Tuning a minibinder against a DUF1874 protein

The starting design is a helical minibinder of 89 residues. It lays its first and third helices across two helical stretches of its target, a DUF1874 domain-containing protein from Thermoproteaceae, with its fourth helix touching at one edge.

Target: MTTYLSTAFSLQMLPEEDGEVTIKVRRVTAEEARELLSRGFVSVVGHELTAAIASSILGMNVAVNRAAIKLGRGDVLVVFQLLYGRLNQTRELTKQEVDEIINKGLYAFFMVTIKS

Starting design: NFAEVIPRILGNKKGPGLLEQAYKEIRRITEKALREIPDKKLVQEKIELAELVLFIIMVSYYKKNGISKTAEEVEEEVDKFFKKIFEEN

The predicted pose of the binder on its target:
Amino acid sequence: MTTYLSTAFSLQMLPEEDGEVTIKVRRVTAEEARELLSRGFVSVVGHELTAAIASSILGMNVAVNRAAIKLGRGDVLVVFQLLYGRLNQTRELTKQEVDEIINKGLYAFFMVTIKS
Amino acid sequence: NFAEVIPRILGNKKGPGLLEQAYKEIRRITEKALREIPDKKLVQEKIELAELVLFIIMVSYYKKNGISKTAEEVEEEVDKFFKKIFEEN
Repeated sequence: MTTYLSTAFSLQMLPEEDGEVTIKVRRVTAEEARELLSRGFVSVVGHELTAAIASSILGMNVAVNRAAIKLGRGDVLVVFQLLYGRLNQTRELTKQEVDEIINKGLYAFFMVTIKS
Repeated sequence: NFAEVIPRILGNKKGPGLLEQAYKEIRRITEKALREIPDKKLVQEKIELAELVLFIIMVSYYKKNGISKTAEEVEEEVDKFFKKIFEEN
């Protein structure tokens, strides 16, 4: 069992096997995300600013790691998603935008698991 | 690395000393970059990141402690801090 933290979920993370894969996605609070990550986790957050924002919100060290992962059954993926505007530029957030994200809670956490 | 500094600082629940520790660590990292990185463009990128990281730490600290600060007020504090570093180096 490994717990991961990322900024995205992708089909490439799923097992390479025939047939159906069922996943469960549940939106969780920052407190629940912190609890899920508290026993240790592997970061796959690829951008320094995003890692810094996640670290601040979680109160945990979120390392920068540009790695591809495969989720196994029994693994937990925590996804940190910024809910800020129309921008897709992850490294060019302004100080005012960062302030707004943190103070207005413009982010979400999701727990992703493989059910079957 | 800069993401490592935030949790170390925020995990320390000692009130006003927390920002002082953040200033100390960001100064250390910034001065190390100025001393050890010969590429001026790379140094500038590292400094810009350090500014954003300190800004994040301060915004988070003020929010956690119920201290009202605008983004402009925090940005001014960050700018003054880095200006002082540059004047001393």

The binder's first helix runs past the target's Ala52, Ser55, Ser56 and Asn61. Its third covers a hydrophobic patch made by target Leu49, Val98 and Ile102, while binder Glu51 and Glu75 form salt bridges with target Lys95. All structures and binding outcomes here are computed, with nothing measured in a lab. Each round tries swaps on the working design, the best binder so far.

Round 1 swaps leucine 49 to phenylalanine and phenylalanine 55 to histidine. The leucine rests against target Glu48, and the phenylalanine against target Lys95, Val98 and Asp99. We'd expect this variant to bind more weakly than the starting design. It cannot be placed reliably on the target, so its contacts are unknown, and either swap could be responsible.

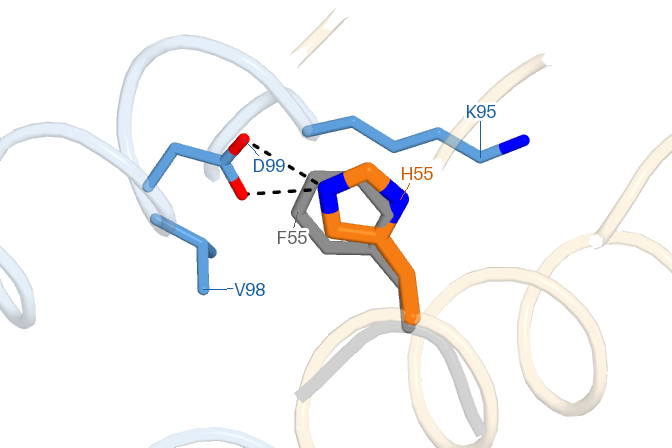
Phenylalanine 55 to histidine beside target Lys95, Val98 and Asp99, with the old side chain gray, the new one orange and target residues blue. In every panel, a dashed line is a polar contact in that particular model; the text goes by what most predictions agree on, which may be fewer bonds.

Round 2 changes valine 59 to threonine. The valine touches target Asp99 and Ile102. In this model the swap appears to improve binding, and it is kept. Threonine stays against Ile102, and binder Ile56 gains contact with target Ile53. A similarly sized but more polar side chain may suit a spot so near the charged Asp99.

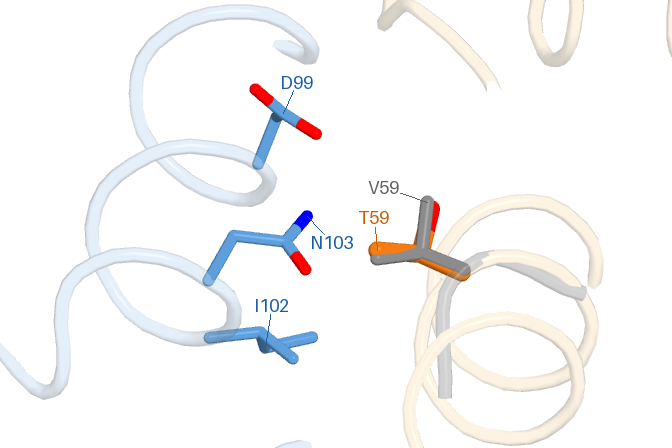
Valine 59 to threonine, with target Asp99, Ile102 and Asn103.

Round 3 pairs alanine 3 to glycine with leucine 49 to arginine. The alanine grazes target Ser55, Asn61 and Val62, and the leucine meets target Glu48. The pair is predicted to be about neutral and is not kept. Arginine forms salt bridges with target Glu48 and Glu92, while glycine makes only light contact. The bridges may merely repay the cost of pulling charges out of water, or the swaps may offset each other.

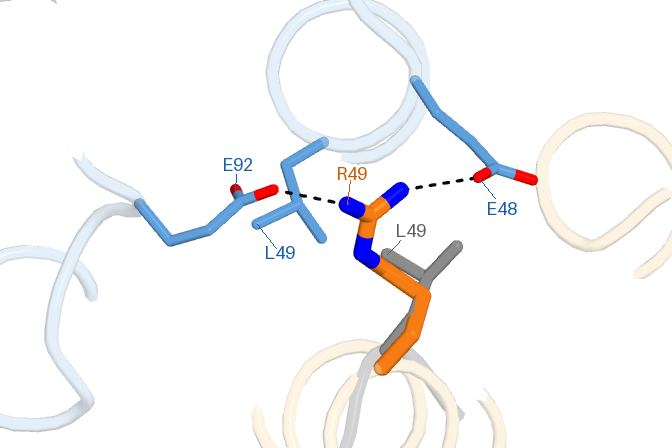
Leucine 49 to arginine, with target Glu48, Leu49 and Glu92.

Round 4 tries isoleucine 6 to valine and proline 7 to glycine. The isoleucine lies against target Ala52, Ser55 and Ser56, and the proline against target Ser55, Met60 and Asn61. The modelled variant outperforms the working design and replaces it. Valine keeps the same partners, and glycine only skims the surface. Binder Phe2 and Ala3 gain backbone hydrogen bonds to target Glu48 and Ser55 respectively, and Ala3 meets target Ala51. Less bulk may let the first helix settle closer.

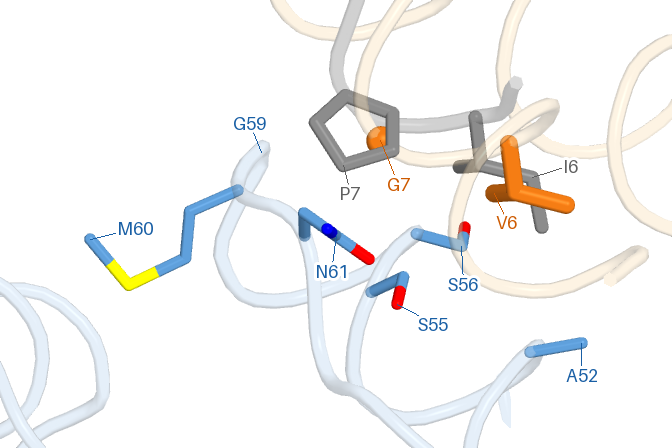
Isoleucine 6 to valine and proline 7 to glycine, with target Ala52, Ser55, Ser56 and Asn61.

Round 5 swaps leucine 52 to lysine and serine 60 to alanine. The leucine contacts target Leu49 and Lys95, and the serine hydrogen-bonds to target Ser56. Together they are expected to weaken binding, so both are dropped. Lysine gains a salt bridge to target Glu92 and a hydrogen bond to the backbone of target Leu93. However, the serine's bond is gone, and binder Phe55 and Thr59 lose hydrophobic contacts, which probably outweighs the gains.

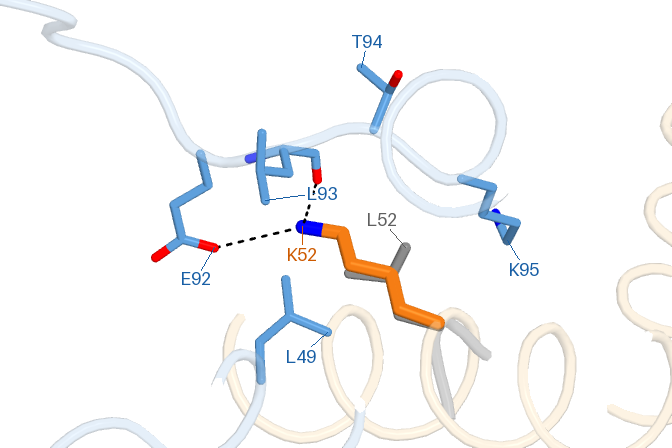
Leucine 52 to lysine, with target Leu49, Glu92, Leu93 and Lys95.

Round 6 combines glutamate 4 to glutamine with valine 6 to isoleucine. The glutamate has a backbone hydrogen bond to target Asn61, and the valine touches target Ala52, Ser55 and Ser56. Applied to the working design, the pair disfavors predicted binding and is set aside. Glutamine only brushes Asn61, isoleucine loses Ser56, and the backbone bonds from round 4 disappear, suggesting a less snug first helix.

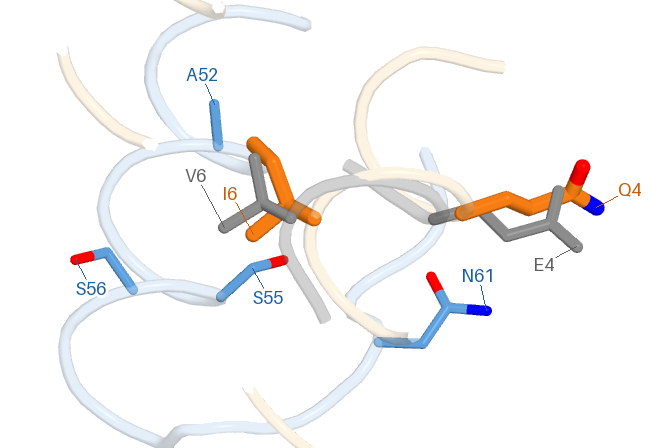
Valine 6 to isoleucine and glutamate 4 to glutamine, with target Ala52, Ser55, Ser56 and Asn61.

Round 7 changes phenylalanine 55 to tyrosine, where the ring sits against target Lys95, Val98 and Asp99. We'd expect far weaker binding, so phenylalanine stays. Tyrosine hydrogen-bonds to Asp99 but loses Val98, and despite new contacts elsewhere, the binder's first helix loses backbone bonds to the target. Accommodating the hydroxyl may shift the whole binder.

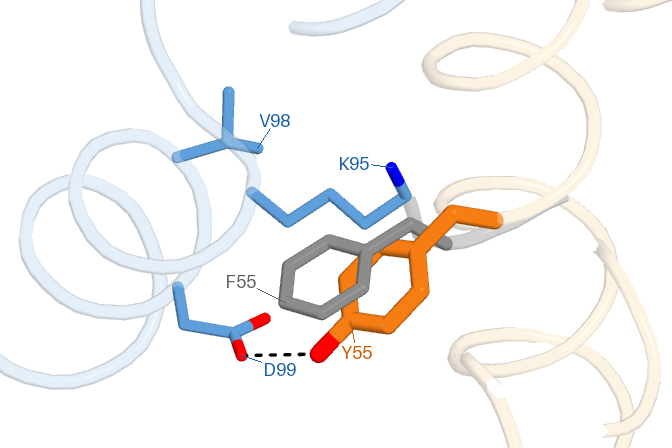
Phenylalanine 55 to tyrosine, with target Lys95, Val98 and Asp99.

Round 8 takes lysine 63 to valine. The lysine lies along target Ile102 and Asn103. In this model the swap appears to leave the binder far worse at binding, and it is discarded. Valine retains only Asn103, so lysine's reach, its charged tip or both probably matter.

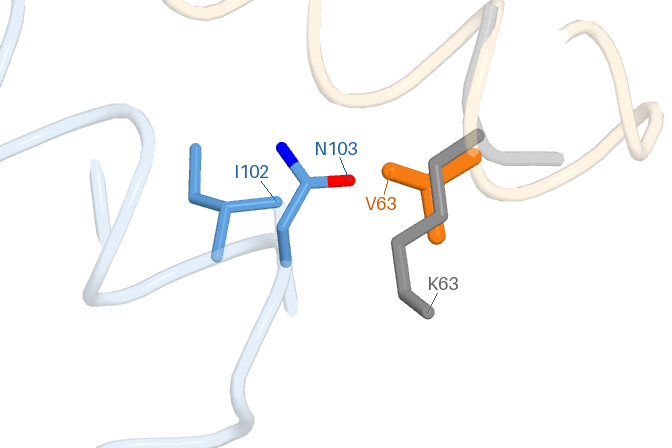
Lysine 63 to valine, with target Ile102 and Asn103.

Round 9 swaps serine 68 to lysine, at a loop position with no lasting hold on the target. The change is computed to be roughly neutral, and serine stays. Lysine finds no regular partner either, which likely explains the result.

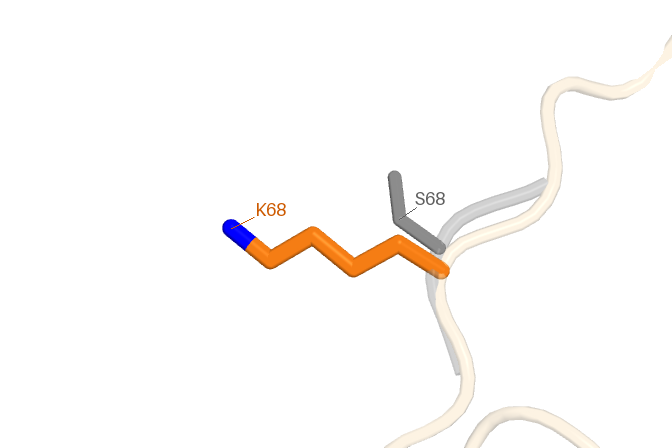
Serine 68 to lysine, with no target residue near enough to draw.

Round 10 tries tyrosine 23 to arginine and isoleucine 56 to leucine. The tyrosine, in the second helix, has no consistent target contact, while the isoleucine touches target Ile53 and Val98. The variant is predicted to perform better, and both swaps carry forward. Leucine keeps those partners and adds target Ala52, Ser56 and Ile102, whereas arginine stays off the interface. Leucine's shape may fit this patch more fully, though neither swap is tested alone.

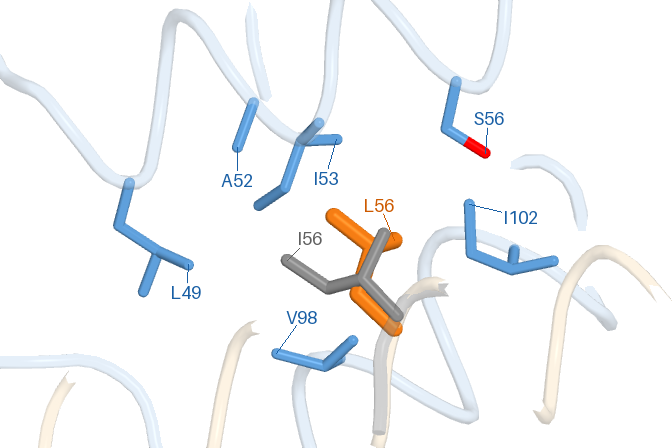
Isoleucine 56 to leucine, with target Ala52, Ile53, Ser56, Val98 and Ile102.

Round 11 tests valine 6 to isoleucine by itself, against target Ala52, Ser55 and Ser56. By prediction this should make binding weaker, so valine remains. Isoleucine touches the same residues, so the contacts don't explain the loss, but a preference for the smaller side chain agrees with rounds 4 and 6.

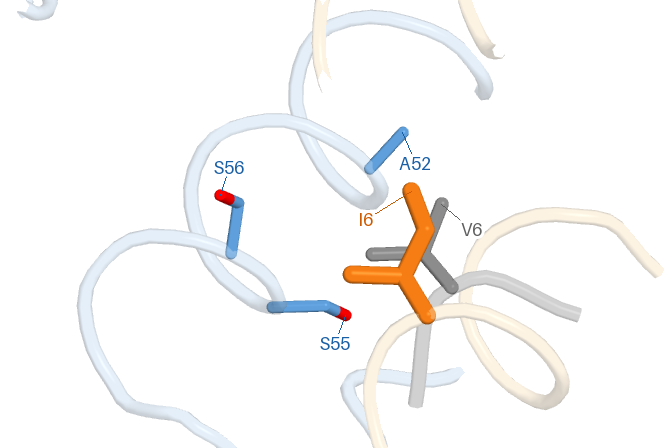
Valine 6 to isoleucine, with target Ala52, Ser55 and Ser56.

Round 12 swaps phenylalanine 2 to tryptophan and leucine 56 to glutamate. The phenylalanine touches target Glu48 and has a backbone hydrogen bond to it, while the leucine nestles among target Ala52, Ile53, Ser56, Val98 and Ile102. The pair strongly disfavors modelled binding and is dropped. No dependable bound arrangement emerges. Burying a charge in a hydrophobic patch is a plausible cause, though the bulky tryptophan may contribute.

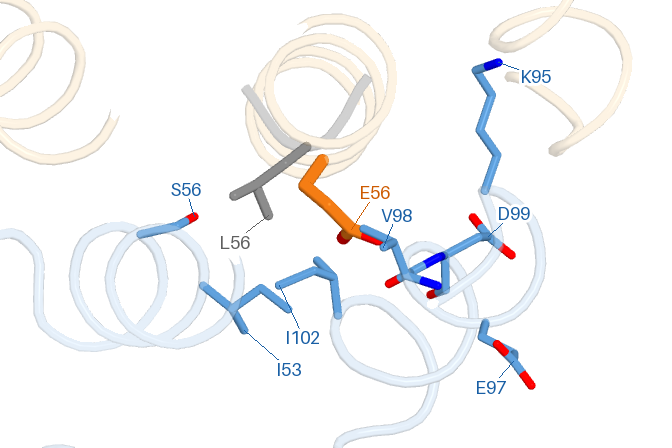
Leucine 56 to glutamate, overlaid on the earlier design's pose, with target Ile53, Ser56, Val98 and Ile102.

Round 13 pairs glutamate 4 to proline with leucine 49 to isoleucine. The glutamate now just grazes target Asn61, and the leucine contacts the target's Glu48 and Leu49. We'd expect binding far weaker than the working design's, and neither swap is kept. Proline also grazes Asn61, isoleucine trades the leucine's partners for target Glu92, and binder Ala3, Phe55 and Thr59 lose contacts. Either swap might change how the helices sit.

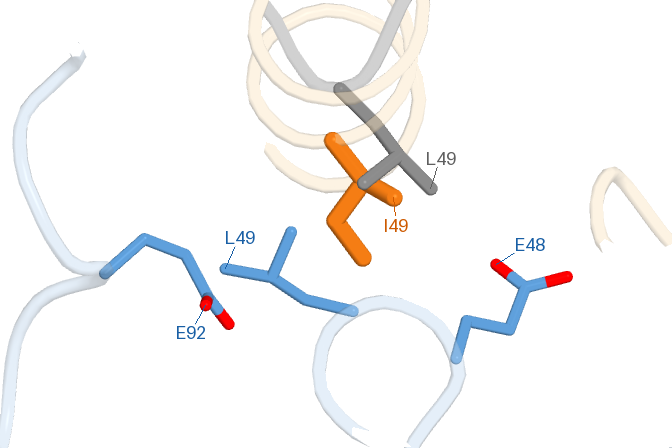
Leucine 49 to isoleucine, with target Glu48, Leu49 and Glu92.

Round 14 changes leucine 52 to phenylalanine and lysine 63 to leucine. Binder Leu52 touches target Leu49, Thr94 and Lys95, and the lysine meets target Ile102 and Asn103. In this model the binder comes out far worse, so the working design stands. Both new residues keep the old partners and the ring adds target Leu93, but binder Val6 loses target Ala52. These small changes hardly explain so large a drop, which could reflect crowding or the missing charge.

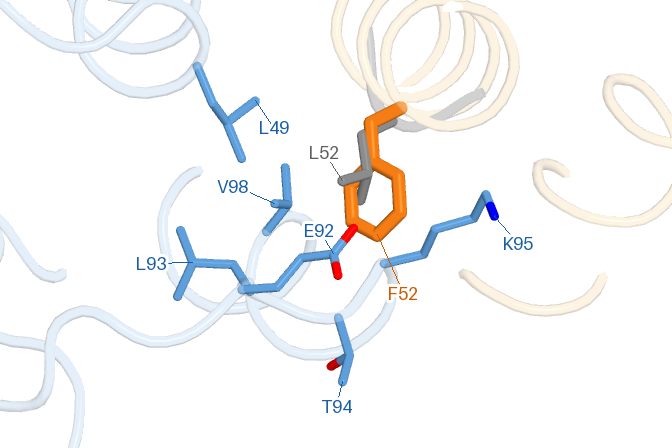
Leucine 52 to phenylalanine, with target Leu49, Leu93, Thr94 and Lys95.

Round 15 tries asparagine 1 to serine and leucine 52 to tyrosine. The asparagine brushes target Glu48, and the leucine rests against target Leu49, Thr94 and Lys95. The pair is a large predicted loss and is set aside. Serine has no lasting contact, while tyrosine adds target Leu93 and Val98 and hydrogen-bonds to the Leu93 backbone. Meanwhile binder Phe2 and Val6 lose target Glu48 and Ala52 respectively. As in round 14, a ring at position 52 may prop the first helix away.

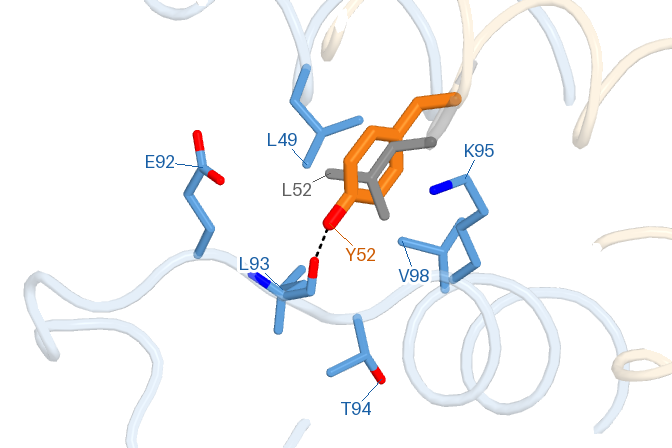
Leucine 52 to tyrosine, with target Leu49, Leu93, Lys95 and Val98.

Round 16 swaps leucine 10 to phenylalanine. The leucine sits against target Ser56. The swap is expected to make binding tighter, and it is kept. The ring stays on Ser56, and binder Lys64 gains a hydrogen bond to that serine's backbone. The broader side chain may cover this surface better.

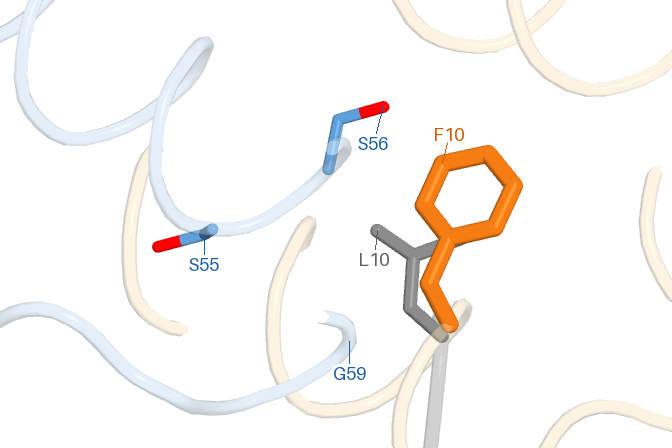
Leucine 10 to phenylalanine, with target Ser55, Ser56 and Gly59.

That variant is the best overall, with predicted binding far better than the start's. It carries the new residues Val6, Gly7, Phe10, Arg23, Leu56 and Thr59.

Final design: NFAEVVGRIFGNKKGPGLLEQARKEIRRITEKALREIPDKKLVQEKIELAELVLFLIMTSYYKKNGISKTAEEVEEEVDKFFKKIFEEN

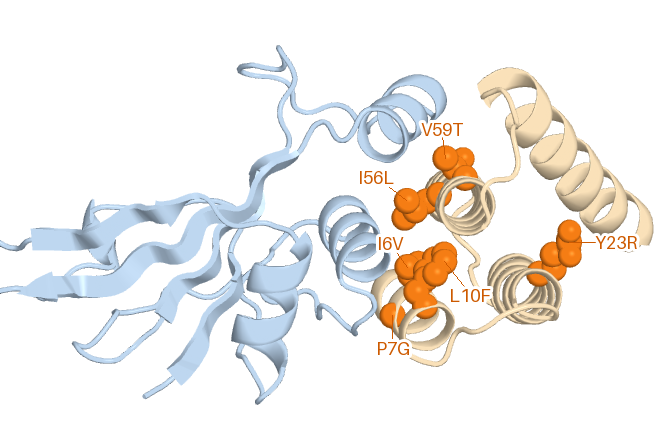
The whole final complex, with the target pale blue, the binder pale orange and side chains that differ from the start as orange spheres.

For this target, the predictions favor a hydrophobic center on the binder's third helix: Leu52 against target Leu49 and Lys95, Phe55 against target Val98, and Leu56 among target Ala52, Ile53, Val98 and Ile102. At its rim they favor a small polar threonine at 59 and a long, charged lysine at 63. The best design also retains binder Leu49 against target Glu48, binder Ser60 bonded to target Ser56, and the binder's Glu51, Glu75 and Asp79 around target Lys95, though those acids are never varied. On the first helix, the predictions favor compact Val6, accompanied by Gly7, and aromatic Phe10, with backbone hydrogen bonds to target Glu48 and Ser55.

They argue against tyrosine at binder position 55, valine at 63 and isoleucine at 6. Less certainly, because the evidence comes from paired swaps, they also disfavor a charge at 52 or 56 and a ring at 52. New hydrogen bonds and salt bridges are no guarantee of better predicted binding, especially when hydrophobic contact is lost along the way.